Substitutions in a minibinder against a halobacterial winged-helix protein

The target was a Ribonuclease R winged-helix domain-containing protein from Halobacteria, or possibly one domain of it: MTGNDDTILEYLHEKQVALSPTGLHINLDREGYNISYSTVKRRLGHLEDVNLVERIDRKGGYYILTEKGQRYLSGDLGTEELEKADES

The starting binder had 69 residues: SLRAEIERIQRKIMELERQLAEVIRQMRRNPDDEEASRELYAEKRRLRRMIMNYEKALRRALEELRRSQ

The predicted pose of the binder on its target:
Amino acid sequence: MTGNDDTILEYLHEKQVALSPTGLHINLDREGYNISYSTVKRRLGHLEDVNLVERIDRKGGYYILTEKGQRYLSGDLGTEELEKADES
Amino acid sequence: SLRAEIERIQRKIMELERQLAEVIRQMRRNPDDEEASRELYAEKRRLRRMIMNYEKALRRALEELRRSQ
């Protein structure tokens, strides 16, 4: 996990939205986060690998926060889940 | 064992708190560097989130230990 991961998860949670990597990049940039498109896409891949986000279509266009992602934000992940998520 | 898990969680929290203290010290060292401050703030948020998750896990493990006695 990196600080950019928490930023992405918090944004998806706060706005209650599904966003593409492009949509996330544009919106985070507008709020003053200097996170490149390639970084956003790479971190979404990691977050999907550890099941904190998921794609809502087969083309992989839009990502939403999962129930596990909500548990992470609420402090409710177990230690095994946290250790796997903390891998960069 | 449950006691070994509790010790491991406590060590992890101590490690994260040490990292958090270092991030806070770095923020105080260069407060006018806006880009560095944004990066440090994001890291501070991550560390606080991780600590919260481990603290809740610790609370659950301690409760389980109390019930087993």

The site combined the target's N-terminal region, including acidic Asp6 and Glu10, with a helix-loop-helix stretch from Tyr72 to Asp86. The binder met it mainly through its second helix. All structures and binding effects here were computed, not observed. Each design was built on, and compared with, the best one so far, called the incumbent.

The first design carried Tyr54Phe, removing the hydroxyl from a ring that lay against target Thr79 and Leu82. It was predicted to be a poorer binder than the incumbent. The phenylalanine touched target Leu82 and Glu83, and binder Asn53 lost its hydrogen bond to the backbone of target Asp76, suggesting that the change unsettled neighboring residues.

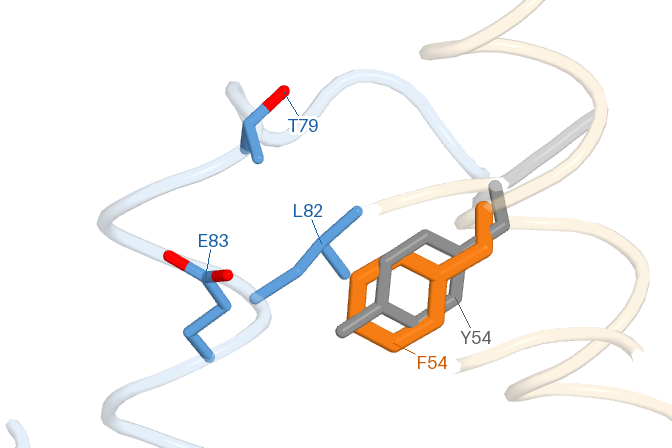
Tyr54Phe, with the old side chain in gray, the new one in orange, and target Thr79, Leu82 and Glu83 in blue. These views use one predicted model apiece and draw its polar contacts as dashes; the text goes by what most predictions agree on, which may be fewer bonds.

Arg8Leu/Arg46Gln/Arg49Asp replaced three arginines. Arg8, on the first helix, had no lasting contact, while Arg46 covered the target's N-terminus and paired with its Asp86. Arg49 formed salt bridges with target Asp6 and Glu10, leaned on Tyr72 and Leu73, and hydrogen-bonded to the Leu73 backbone. Predicted affinity fell far below the incumbent's, and no reliable bound arrangement emerged. An aspartate facing two acids was plausibly repelled, though its effect was not isolated.

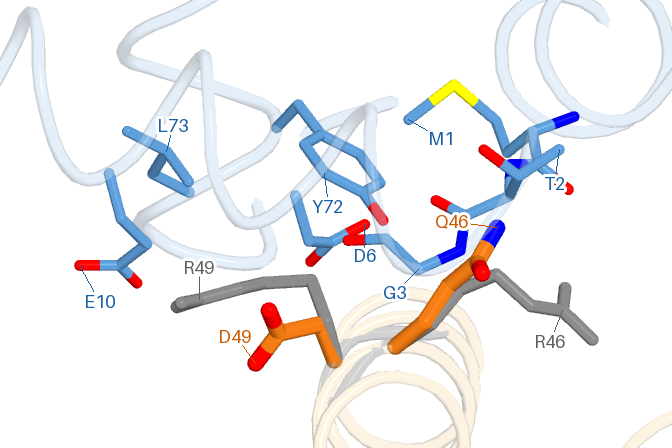
Arg46Gln and Arg49Asp, overlaid on the earlier pose, with target Met1, Asp6, Glu10 and Tyr72.

Arg49Ile changed only the arginine that bridged target Asp6 and Glu10. The model indicated severely impaired binding and could not place the binder with confidence. A short, branched hydrocarbon can supply neither salt bridges nor a side-chain hydrogen bond, which probably explained the loss.

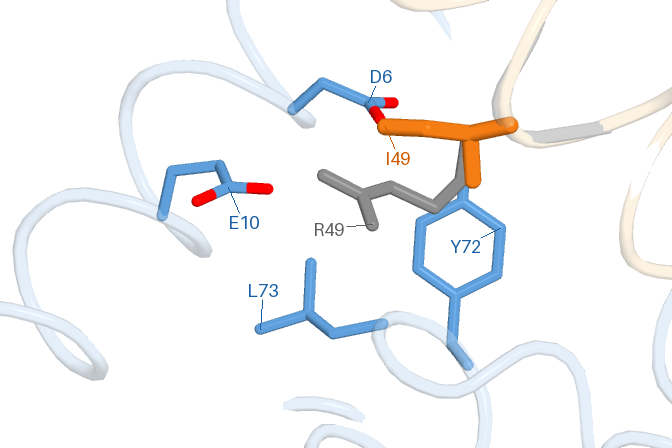
Arg49Ile, overlaid on the earlier pose, with target Asp6, Glu10, Tyr72 and Leu73.

Lys56Asn shortened a side chain that bonded to the backbone of target Ser74, touched Gly75 and paired with Asp76. This was predicted to be a better binder, and it became the incumbent. The asparagine hydrogen-bonded to the backbone of target Gly75. A compact amide may have suited this loop better than a flexible lysine, even at the cost of a salt bridge.

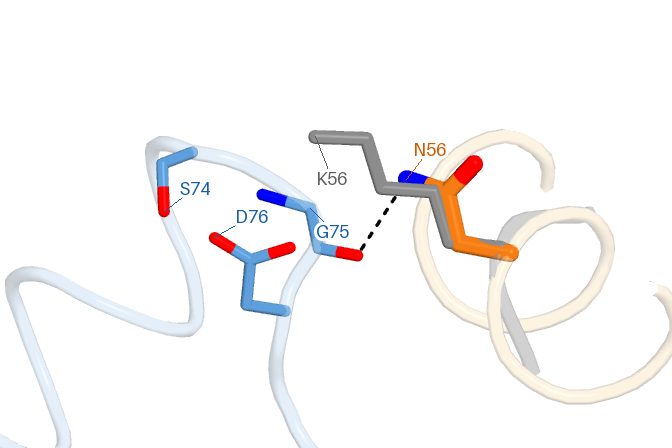
Lys56Asn with target Ser74, Gly75 and Asp76.

Glu35Gln neutralized a second-helix residue with no persistent target contact. Expected affinity roughly equaled the incumbent's, so the substitution was not kept. The glutamine touched and hydrogen-bonded to target Asn34, perhaps gaining little over bonding to water.

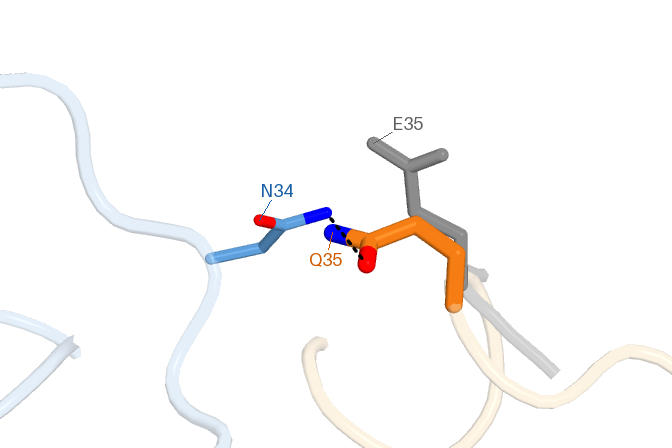
Glu35Gln with target Asn34.

Ala42His put a ring where a methyl group had rested on target Gly3. Modelled binding weakened. The histidine kept that contact and reached target Tyr33, so the contacts alone did not explain the decline.

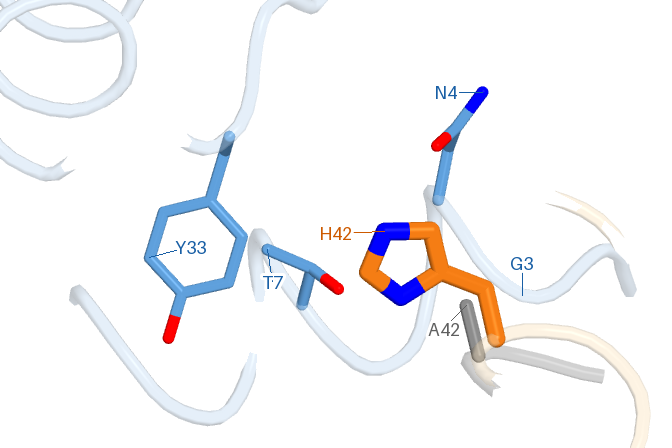
Ala42His with target Gly3, Asn4, Thr7 and Tyr33.

Arg38Ile replaced an arginine that only grazed target Gly32 and Asn34. The design was predicted to be on par with the incumbent, which stayed. The isoleucine settled against target Tyr33, a nonpolar contact apparently too small to matter alone.

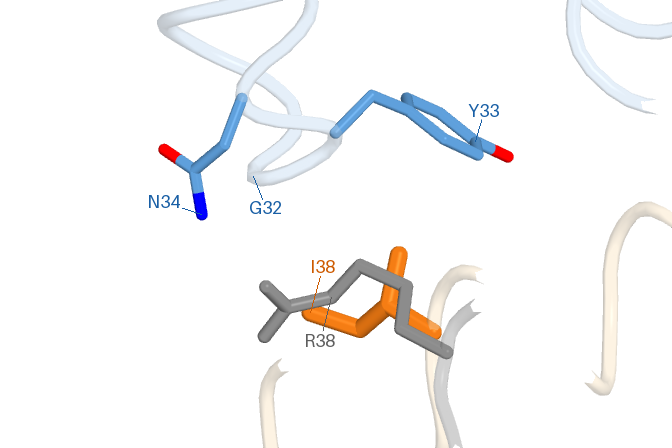
Arg38Ile with target Gly32, Tyr33 and Asn34.

Arg49Tyr/Met50Asn/Tyr54Glu altered the arginine at target Asp6 and Glu10, a methionine against Tyr72, Leu82 and Asp86, and the tyrosine against Thr79 and Leu82. Computed affinity trailed the incumbent's by a wide margin, with no dependable pose. Losing salt bridges and nonpolar packing together was a likely cause, but the contributions could not be separated.

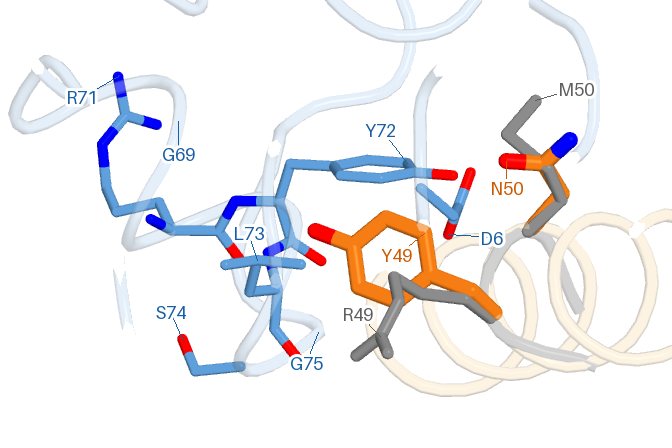
Arg49Tyr and Met50Asn, overlaid on the earlier pose, with target Asp6, Tyr72 and Leu73.

Arg60Phe changed a residue that brushed the target loop at Asp76, Leu77 and Gly78. The prediction was for greatly impaired binding. The phenylalanine found no stable partner. The arginine's charge may have complemented this acidic region, though such light contacts hardly accounted for so large a drop.

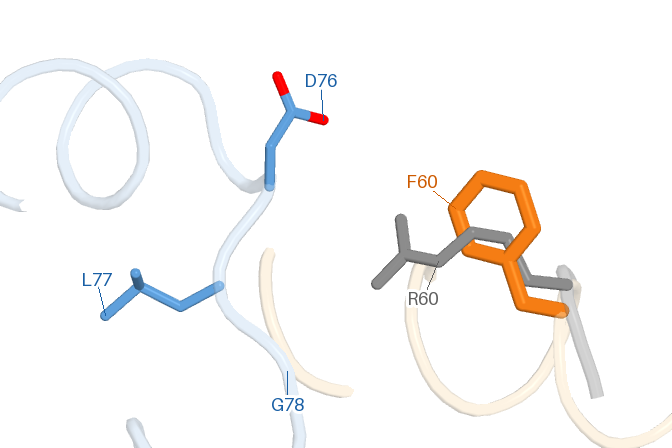
Arg60Phe with target Asp76, Leu77 and Gly78.

Glu43Gly removed a side chain in marginal contact with target Thr2 and Gly3. The result was expected to be a poorer binder than the incumbent. The glycine still skimmed target Gly3, and its flexibility may have destabilized the binder's second helix.

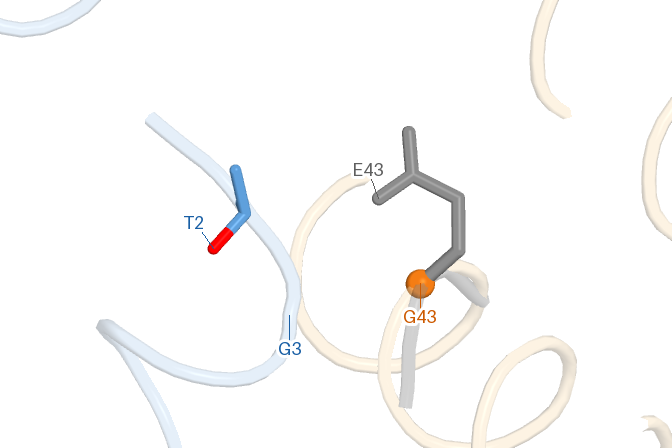
Glu43Gly with target Thr2 and Gly3.

Arg49Met put a long, uncharged side chain in place of the arginine linking target Asp6 and Glu10 to Tyr72 and Leu73. Predicted affinity lagged far behind the incumbent's. The methionine still lay against target Tyr72 and Leu73 but lost the salt bridges and backbone hydrogen bond, implying that packing alone was insufficient here.

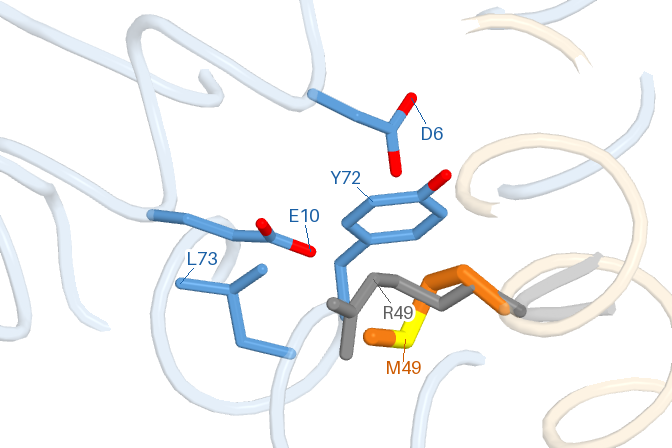
Arg49Met with target Asp6, Glu10, Tyr72 and Leu73.

Arg46Met made the same exchange at the arginine that covered target Met1, Thr2, Gly3 and Asp6 and paired with Asp86. Modelled binding improved, and this design became the incumbent. The methionine preserved the packing without the salt bridge, while binder Arg45 gained a salt bridge to target Asp6 and binder Glu43 bonded to the backbone of target Gly3. Position 46 seemed to serve mainly for packing, and removing its charge may have eased repulsion among nearby binder arginines.

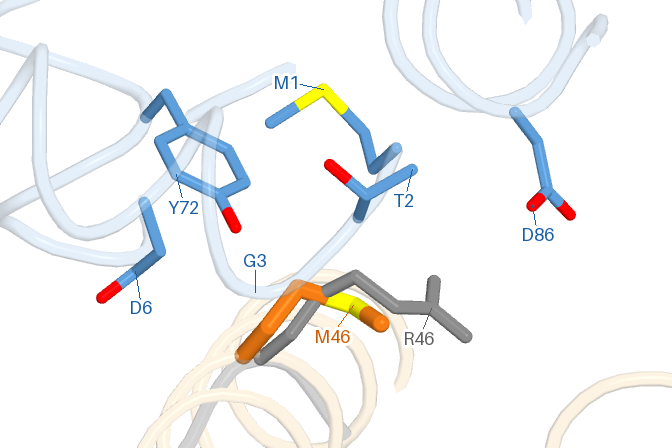
Arg46Met with target Met1, Thr2, Gly3, Asp6 and Asp86.

Lys12Leu/Glu35Asp/Met52Thr changed a first-helix lysine paired with target Asp86, a glutamate just reaching Asn34, and a methionine resting on Gly75. It was predicted to be a poorer binder than the incumbent. The leucine touched target Glu83, while the aspartate and threonine made only faint contact. The lost salt bridge or the thinner packing could have been responsible.

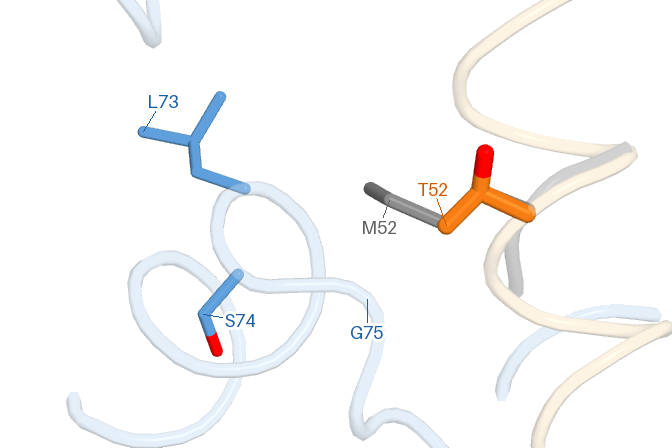
Met52Thr with target Leu73, Ser74 and Gly75.

Ala42Met lengthened the small residue on target Gly3. Expected affinity about matched that of the incumbent, which was retained. The methionine additionally reached target Asn4, Tyr33 and Ile35. Its flexible chain may have fitted more easily than histidine's rigid ring, but broader contact brought no clear benefit.

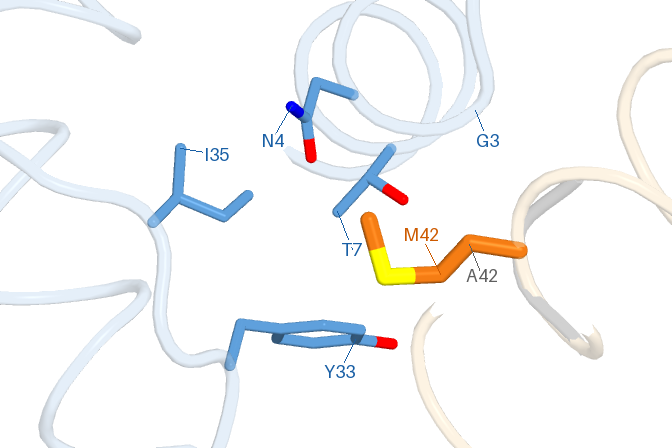
Ala42Met with target Gly3, Asn4, Thr7, Tyr33 and Ile35.

Lys12Leu/Arg49Lys/Tyr54Arg replaced the lysine paired with target Asp86, the arginine bridging target Asp6 and Glu10, and the tyrosine against target Leu82. Modelled binding was sharply impaired, and the binder's placement was uncertain. Lysine kept the charge at position 49 but may have lacked the reach and bonding geometry of arginine, although the other two substitutions could also have caused the drop.

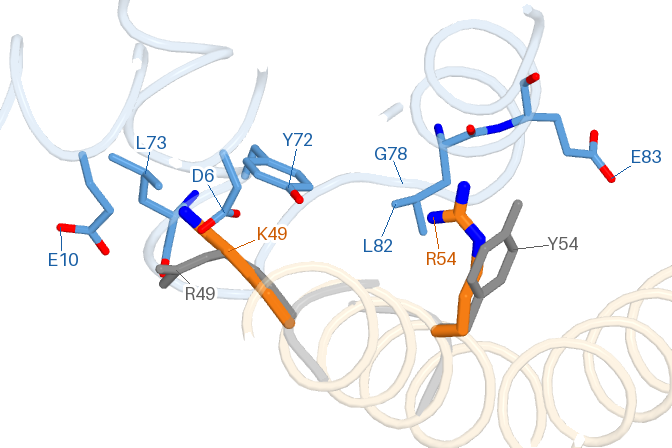
Arg49Lys and Tyr54Arg, overlaid on the earlier pose, with target Asp6, Glu10, Tyr72, Leu73, Leu82 and Glu83.

Glu35Gln/Arg38Ile/Ala42Met combined three substitutions along one face of the second helix. In the incumbent, Glu35 grazed target Asn34, Arg38 touched target Gly32 and Tyr33 and bonded to the Gly32 backbone, and Ala42 sat on target Gly3. The combination was predicted to be a better binder and became the incumbent. The glutamine hydrogen-bonded to target Asn34, the isoleucine met Tyr33, and the methionine contacted Gly3, Thr7, Tyr33 and Ile35. Each had been about neutral alone, the first two on an earlier incumbent, so small gains may have added up in a continuous patch around target Tyr33.

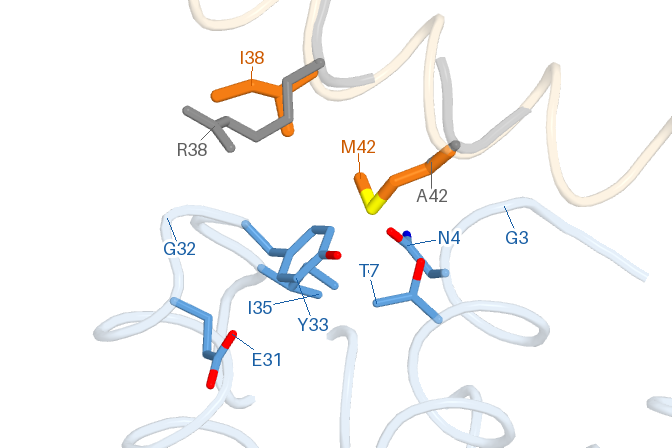
Ala42Met and Arg38Ile with target Gly3, Thr7, Gly32, Tyr33 and Ile35.

Arg45Lys/Asn53Ser/Asn56Leu changed an arginine paired with target Asp6 and two asparagines. Binder Asn53 hydrogen-bonded to the backbone of target Tyr72, Asp76 and Leu77, and binder Asn56 to that of target Gly75. Computed affinity fell far short of the incumbent's, and no trustworthy pose was found. Serine was probably too short to reproduce those bonds, and leucine's side chain could make none, but no single substitution could be blamed.

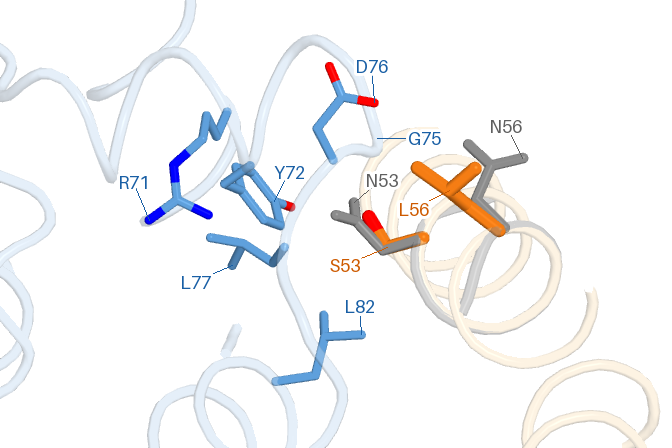
Asn53Ser and Asn56Leu, overlaid on the earlier pose, with target Tyr72, Gly75, Asp76, Leu77 and Leu82.

The best design overall carried Glu35Gln/Arg38Ile/Ala42Met/Arg46Met/Lys56Asn. Its predicted binding was far better than the starting binder's, and its interface was modelled with confidence.

Its sequence was: SLRAEIERIQRKIMELERQLAEVIRQMRRNPDDEQASIELYMEKRMLRRMIMNYENALRRALEELRRSQ

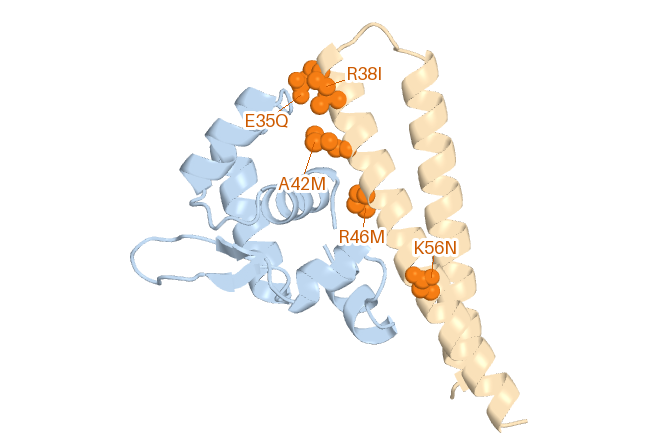
The whole final complex, with the target in pale blue, the binder in pale orange, and the side chains that differ from the start as orange spheres.

Against this target, the predictions favored an arginine at binder position 49, bridging target Asp6 and Glu10 while lying on Tyr72 and Leu73. Every design that replaced it fared far worse, though only isoleucine and methionine were tried alone. Along the target backbone from Tyr72 to Leu77, they favored polar side chains able to hydrogen-bond: asparagine at 56, arginine at 60 and probably asparagine at 53, which was changed only alongside other residues.

For packing, the predictions favored methionine at binder position 46 over the target's N-terminus, tyrosine at 54 against target Leu82, and binder Gln35, Ile38 and Met42 together around target Tyr33 and Asn34. Binder Lys12 and Arg45 supplied further salt bridges, and Met50 and Met52 further packing, but none was tested singly. The changes to avoid were losing the positive charge at 49, phenylalanine at 54 or 60, histidine at 42, and glycine within the helix at 43.